Q: The target is pseudoazurin, a copper-containing electron carrier from Alphaproteobacteria, and the binder is a 71-residue minibinder.

Target sequence: MRFVLPLLFFAGLFATGAHAEVHEVKMLNRNSTGNMVYEPDFVRLKPGDSIRFRAANVSHDAASIPEMLPAGAEAFKGKINEEIEVTFTAPGTYGIKCIPHYGMGMVMLVQVGDEPVDAIAVPERLPPLAKRRFQEILQRAKNPEAGG

Starting design: QTKEEYYEKLAEKVMTDERTEKLSELDSEDLFFGYKIIIDAMVERMTDEEELEEAIAKMQKLLDEKIEEEQ

Predicted complex (target, then binder):
Amino acid sequence: MRFVLPLLFFAGLFATGAHAEVHEVKMLNRNSTGNMVYEPDFVRLKPGDSIRFRAANVSHDAASIPEMLPAGAEAFKGKINEEIEVTFTAPGTYGIKCIPHYGMGMVMLVQVGDEPVDAIAVPERLPPLAKRRFQEILQRAKNPEAGG
Amino acid sequence: QTKEEYYEKLAEKVMTDERTEKLSELDSEDLFFGYKIIIDAMVERMTDEEELEEAIAKMQKLLDEKIEEEQ
């Protein structure tokens, strides 16, 4: 009499059908919001989404701002004109700069997760024009009907 | 000539090891306008990435200081 029970309990780890998205961000000399810009300059992501940076104009890059990097996130630094693709997994607020044009305020925000825009804080110790640009980005994100 | 032409000529002097004294005499608006032209000229002509980043950091610091002095 044999009753070797089902050894095969496959708890199949079905990968949920969550589609990781790749968002494109252009690095530009100018758009309707100003000079030396990312477009878009605010992106909300789910964990696992990616951004591909497009060198639409020359002399730009994309690098993490160390003071604006969530716990557990990996820093990144593209070369000038390099079209890097970055996957964002750690929840939180990421600041991204163009190293050559950081002093001119060439920055963007990435929010991974559902934290409200009103809860996003900008560090005090940033270049003045970068801080101003972050404030403008947040104002537009709070008022999406006025956003261009 | 135009401000753009002026700053292009100044960028050449900065890259040929001329003094940054003229840059420090500018107010923040003029320095901001010239910053892009000078940085783009440096990016185009300098091949050593570490030297380029150091030069960018010096320009950034100068601009930041001028803006803060005027506030």

How does the binder sit on the target?

A: All structures and binding outcomes here are computed, not measured. The binder presents helices 3 and 4. On helix 3, Phe32, Tyr35 and Lys36 gather around the target's Met104, Ile39 rests on its Pro100, Asp40 hydrogen-bonds to its His101, and Val43 meets its Ser59 and Ile80. On helix 4, Ile56, Gln60, Asp64 and Ile67 touch target Pro100, Gly103, Pro128 and Leu129, respectively. This design is the first reference, meaning the best so far, on which new mutations are made.

Q: What happens with Phe32Asn, Asp40Thr and Asp64Tyr together?

A: The design ranks lower and is set aside. It alters the binder's contacts with target Met104, Leu129, His101 and Pro128 all at once. No reliable binding arrangement emerges, so no single mutation can be blamed.

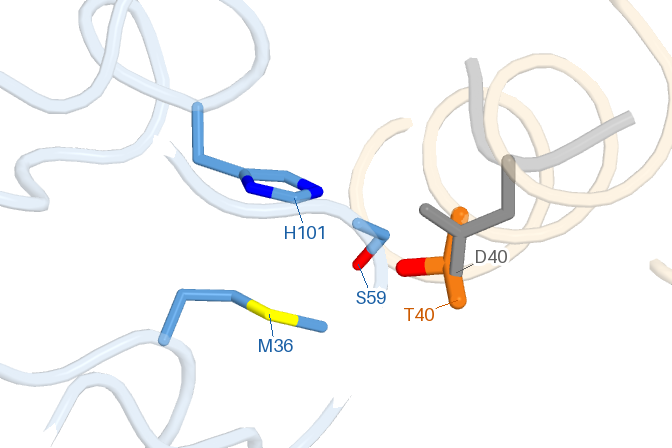
Asp40Thr, with the old side chain in gray, the new one in orange, and target Met36, Ser59 and His101 in blue. Dashes in these pictures mark polar contacts in a single prediction; some don't hold up in repeat predictions, and the text doesn't count them.

Q: And Phe32Gln alone?

A: It ranks far higher and becomes the reference. Phenylalanine touches target Met104 and Leu129, whereas glutamine keeps only Met104. Binder Leu52 gains a contact with target Ile80, while Ile39 loosens from target Pro100 and Asp40 loses its hydrogen bond. A flexible, polar side chain may let helix 3 settle differently, though the contacts do not explain so large a gain.

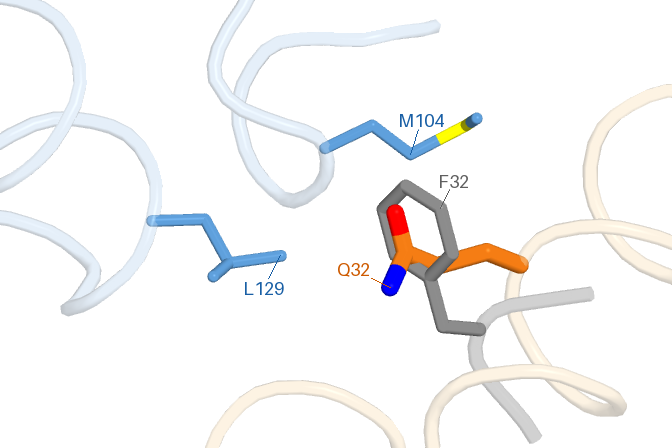
Phe32Gln beside target Met104 and Leu129.

Q: What about Ile39Phe with Met59Phe?

A: The pair is predicted to be advantageous and is carried forward. On helix 3, Ile39 only grazes target Pro100 and His101, but Phe39 lies against Ser59, Ile80 and Pro100. On helix 4, Met59 has no stable partner, but Phe59 reaches target Met104. Binder Tyr35 also gains target His101, while Leu52 leaves Ile80. Both rings plausibly cover more nonpolar surface, although their contributions cannot be separated.

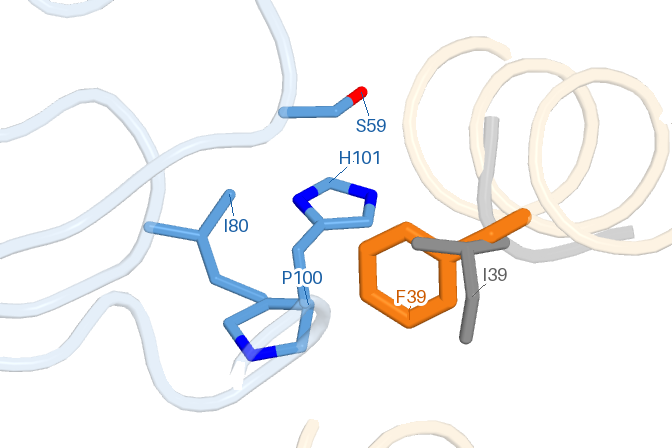
Ile39Phe with target Ser59, Ile80, Pro100 and His101.

Q: How does Asp64Glu fare?

A: It is predicted to be tolerated, ranking about level, and the reference stays. Either acid on helix 4 rests against target Pro127 and Pro128, so the extra methylene preserves the charge and finds no new partner.

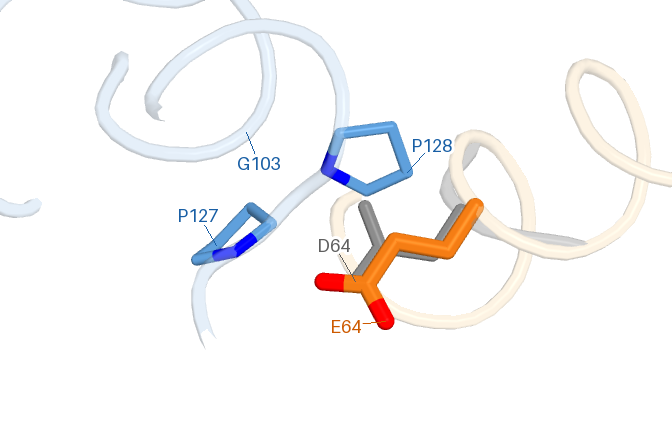
Asp64Glu near target Gly103, Pro127 and Pro128.

Q: What does Glu49Tyr do?

A: It is expected to hurt and is not kept. Glu49, on helix 4, has no lasting target contact, while tyrosine hydrogen-bonds to target Lys77. That bond does not explain the decline, and it shows that an added contact need not improve a design.

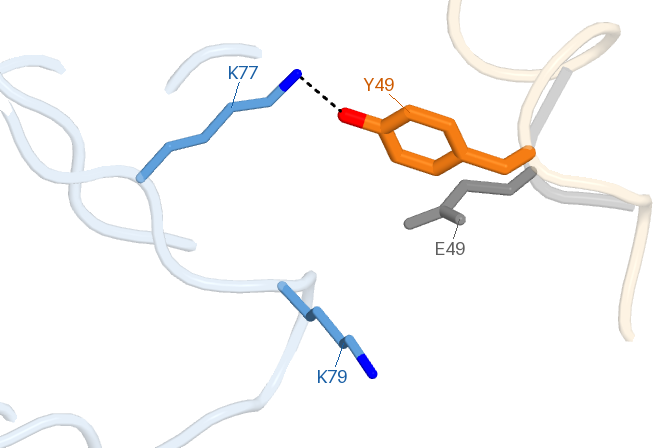
Glu49Tyr with target Lys77 and Lys79.

Q: How about Gln32Leu with Phe39Lys?

A: This design is far inferior by the score. It has no dependable placement, whereas the reference sets Gln32 on target Met104 and Phe39 on target Ser59, Ile80 and Pro100. Burying a lysine's charge on that mostly nonpolar patch could be costly, but the leucine may also contribute.

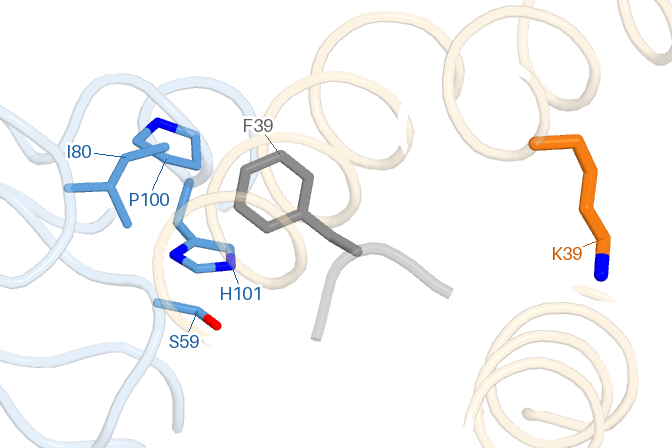
Phe39Lys laid onto the earlier design's pose, with target Ser59, Ile80, Pro100 and His101.

Q: What comes of Leu63Met?

A: It is predicted to be severely damaging, so leucine stays. Leu63, on helix 4, fits against target Gly103 and Met104, and with methionine the binder's position becomes uncertain. Since both are hydrophobic, leucine's branched, less flexible shape is probably what matters.

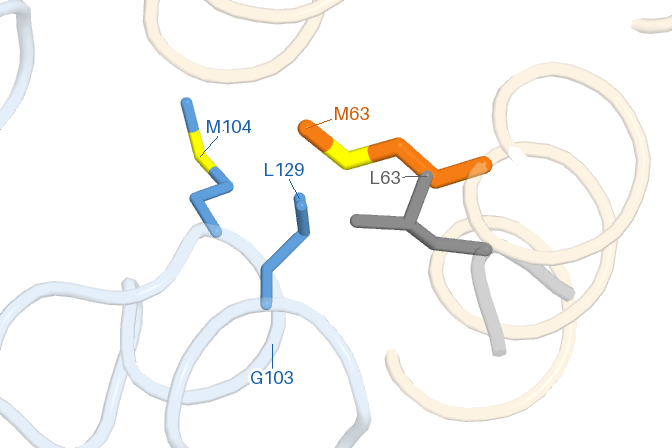
Leu63Met near target Gly103, Met104 and Leu129.

Q: And Arg19Phe, Lys36Glu and Asp64Glu together?

A: The design ranks higher, and all three enter the reference. Binder Lys36 touches target Asn29 and Met36; Glu36 keeps Met36 and forms a salt bridge with target Arg30. Position 19, on helix 2, has no regular target contact with either side chain, and Glu64 retains target Pro128 but not Pro127. Binder Val43 gains target Ser59, while Glu53 loses a salt bridge to target Lys77. Placing an acid beside arginine is the likeliest reason for the gain, though it is not tested alone.

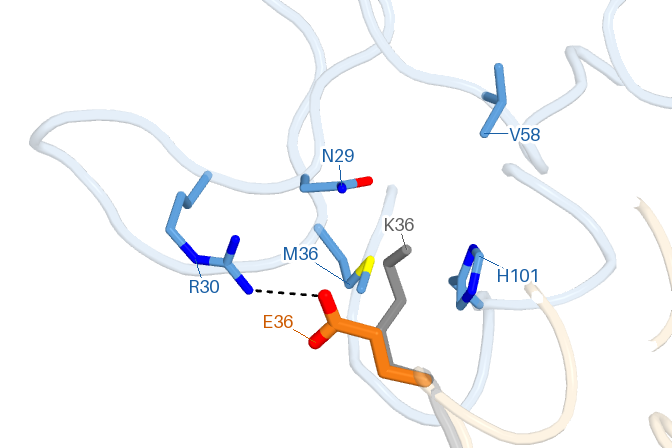
Lys36Glu among target Asn29, Arg30, Met36, Val58 and His101.

Q: What follows from Glu49Tyr with Ile56Ala?

A: The design is expected to be a weaker binder and is dropped. Position 49 now reaches target Lys79 and Ile80, binder Glu53 regains target Lys77, and Glu64 regains target Pro127. Ala56, on helix 4, still touches target Pro100, but a methyl group presumably covers that ring less well than isoleucine does.

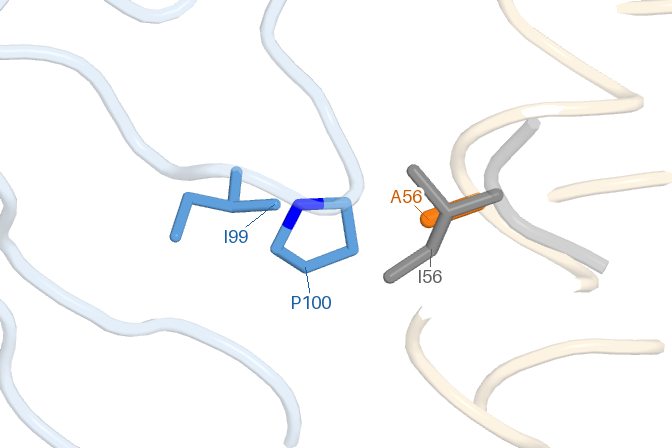
Ile56Ala beside target Ile99 and Pro100.

Q: And Ile38Tyr with Glu49Tyr?

A: This pair ranks below the reference. Position 38, on helix 3, makes no consistent target contact before or after, and Tyr49 only brushes target Ile80. Binder Tyr35 and Gln60 pick up target Met104 and Gly103, respectively, which leaves the decline unexplained.

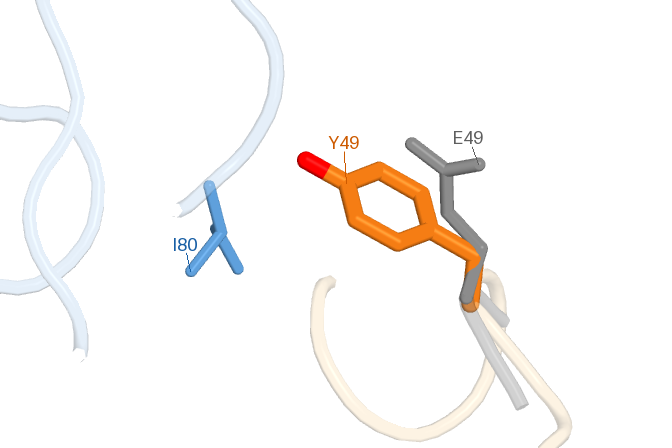
Glu49Tyr near target Ile80.

Q: How do Tyr35Gln and Phe59His perform?

A: Together they are expected to hurt greatly. In the reference, Tyr35 hydrogen-bonds to the backbone of target Pro100 and leans on His101, while Phe59 covers target Met104. The mutant yields no trustworthy complex. Smaller, more polar side chains probably supply less of that packing, though either mutation could dominate.

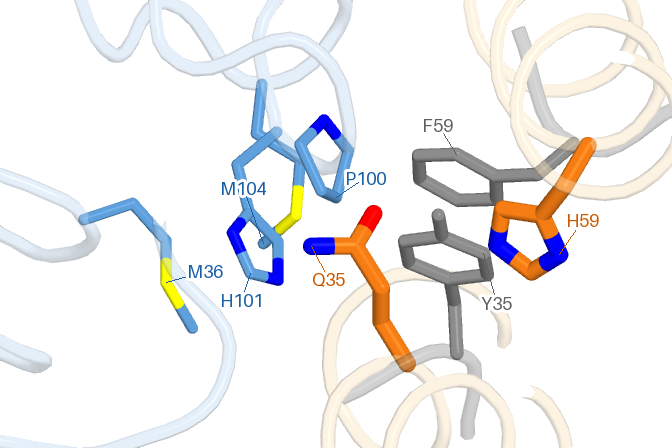
Tyr35Gln and Phe59His laid onto the earlier design's pose, with target Met36, Pro100, His101 and Met104.

Q: What about Glu36Lys, Phe39Ile and Leu63Phe?

A: The design ranks far lower. Lys36 keeps target Met36 but loses the bridge to Arg30. Ile39 touches target Pro100 and His101, giving up Ser59 and Ile80, and Phe63 meets target Leu129 in place of Gly103 and Met104. Among other shifts, binder Gln32 leaves target Met104 and Tyr35 loses its hydrogen bond. The cost may be shared between poorer charge pairing and poorer fit.

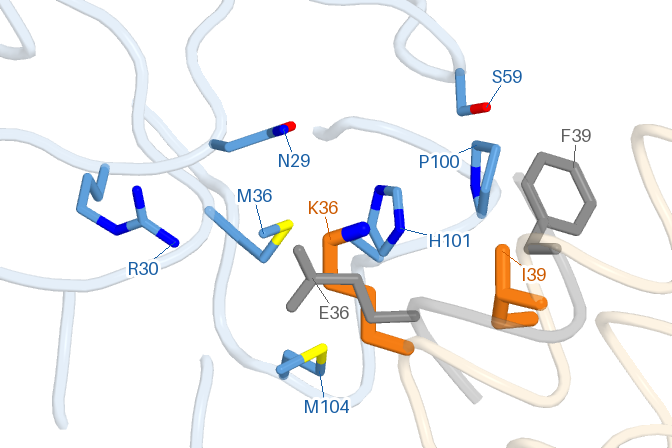
Phe39Ile and Glu36Lys with target Asn29, Arg30, Met36, Ser59, Pro100, His101 and Met104.

Q: What is the effect of Gln32Leu with Glu64Ala?

A: The pair is predicted to be highly damaging. Leu32 adds target Leu129 to Met104, as the original phenylalanine does, and Ala64 still touches target Pro128. Although some contacts appear elsewhere, binder Glu36 loses target Arg30, Asp40 loses a hydrogen bond to target Ser59, and Val43 leaves that serine too. A hydrophobic residue at 32 may draw helix 3 out of position, but the alanine's role is unresolved.

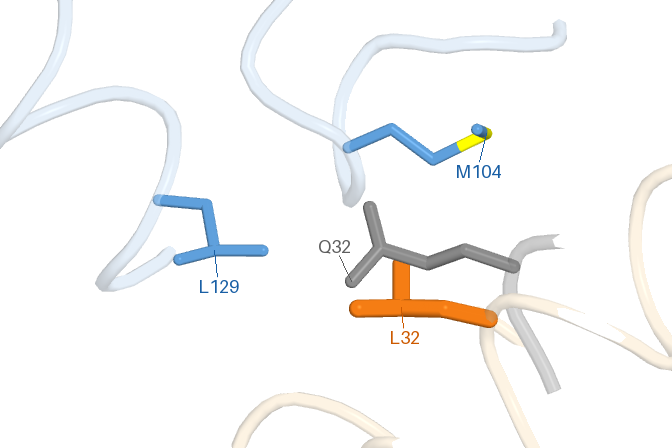
Gln32Leu beside target Met104 and Leu129.

Q: How do Thr2Asn, Asp27Ser and Glu49Tyr compare with the reference?

A: The design is far inferior by the score. Binder positions 2 and 27 lie in loops, and none of the three sites holds on to the target before or after. Val43 loses target Ser59 and Gln60 gains target Gly103, which hardly accounts for such a fall.

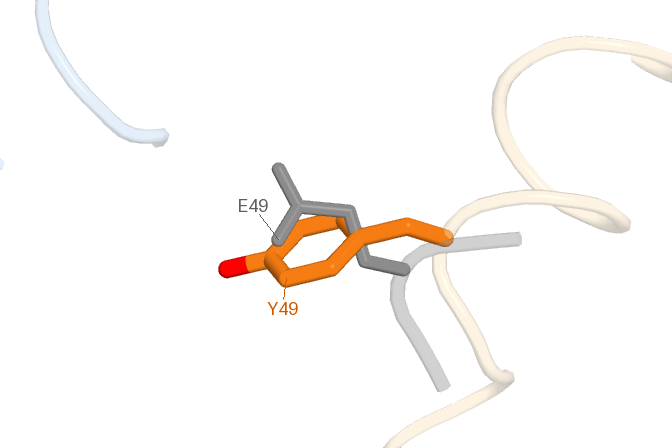
Glu49Tyr, with no target residue close enough to be drawn.

Q: And Val14Lys, Glu49Tyr and Ile56Ala?

A: This combination ranks lower. Binder position 14, in a loop, has no settled target partner as valine or lysine. Tyr49 again meets target Lys79 and Ile80, and Ala56 stays on target Pro100, repeating the pattern seen without Val14Lys.

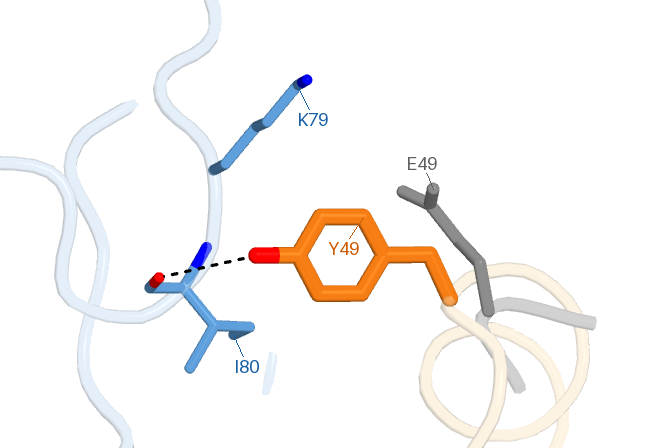
Glu49Tyr beside target Lys79 and Ile80.

Q: What does Glu49Tyr do alone on the present reference?

A: It is predicted to be tolerated, with no clear change in rank, and is not adopted. Tyrosine again hydrogen-bonds to target Lys77, where glutamate has no regular partner. This suggests that the losses in its recent combinations involve the accompanying mutations, such as Ile56Ala and Ile38Tyr.

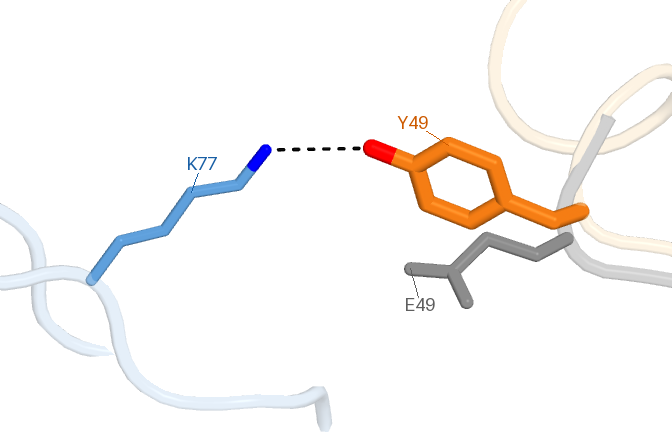
Glu49Tyr with target Lys77.

Q: What about Glu36Asp, Phe39Leu and Asp40Asn?

A: The design is expected to be a much weaker binder, and it cannot be placed on the target with confidence. Aspartate may be too short for Glu36's bridge to target Arg30, leucine offers less surface than Phe39 to target Ile80 and Pro100, and asparagine could alter Asp40's bond to target Ser59. Conservative mutations can be costly together.

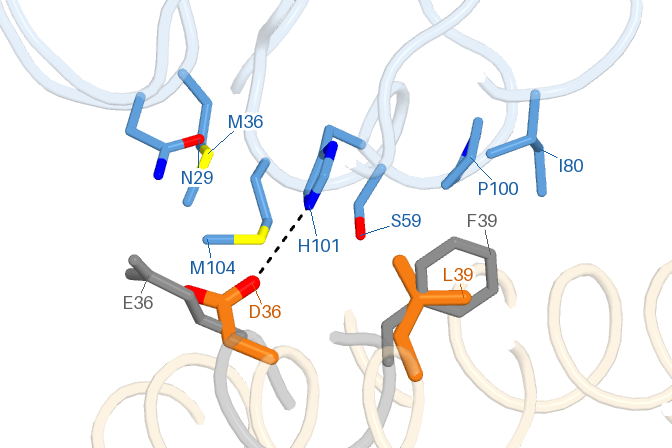
Phe39Leu and Glu36Asp with target Asn29, Met36, Ser59, Ile80, Pro100, His101 and Met104.

Q: Which design is best overall?

A: The one carrying Arg19Phe, Phe32Gln, Lys36Glu, Ile39Phe, Met59Phe and Asp64Glu. It ranks far above the start, and its interface is predicted with confidence.

Final design: QTKEEYYEKLAEKVMTDEFTEKLSELDSEDLQFGYEIIFDAMVERMTDEEELEEAIAKFQKLLEEKIEEEQ

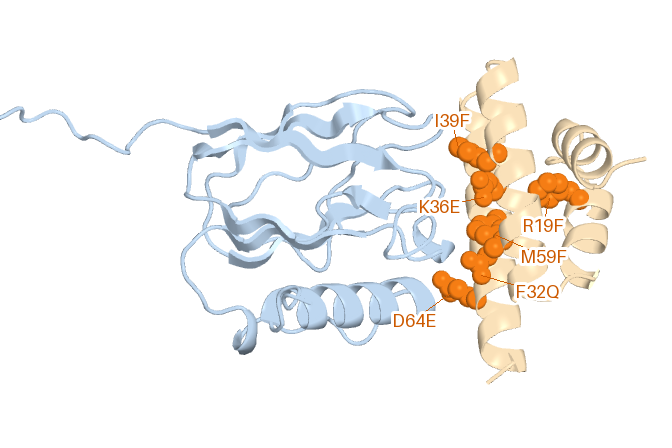
The whole final complex, with the target in pale blue, the binder in pale orange and side chains that differ from the start as orange spheres.

Q: What does this target want from a binder?

A: The predictions favor a closely fitted aromatic and hydrophobic center. Binder Phe39 spans target Ser59, Ile80 and Pro100, Tyr35 bonds to the target backbone at Pro100, and Phe59 and branched Leu63 cover target Met104. Binder Val43, Ile56 and Ile67 extend this nonpolar face.

Around it they favor polar side chains: glutamine at binder position 32, glutamate at 36 to reach target Arg30, and aspartate at 40 for target Ser59. Either acid serves at 64. The preferences for Gln32 and Leu63 rest on single mutations, while most others are inferred from combinations or contacts.

They argue against large hydrophobic residues at binder position 32, lysine at 36, smaller or more polar replacements for the central rings, trimming Ile56 and replacing Leu63. Tyrosine at 49 brings no predicted benefit, even when it adds contacts.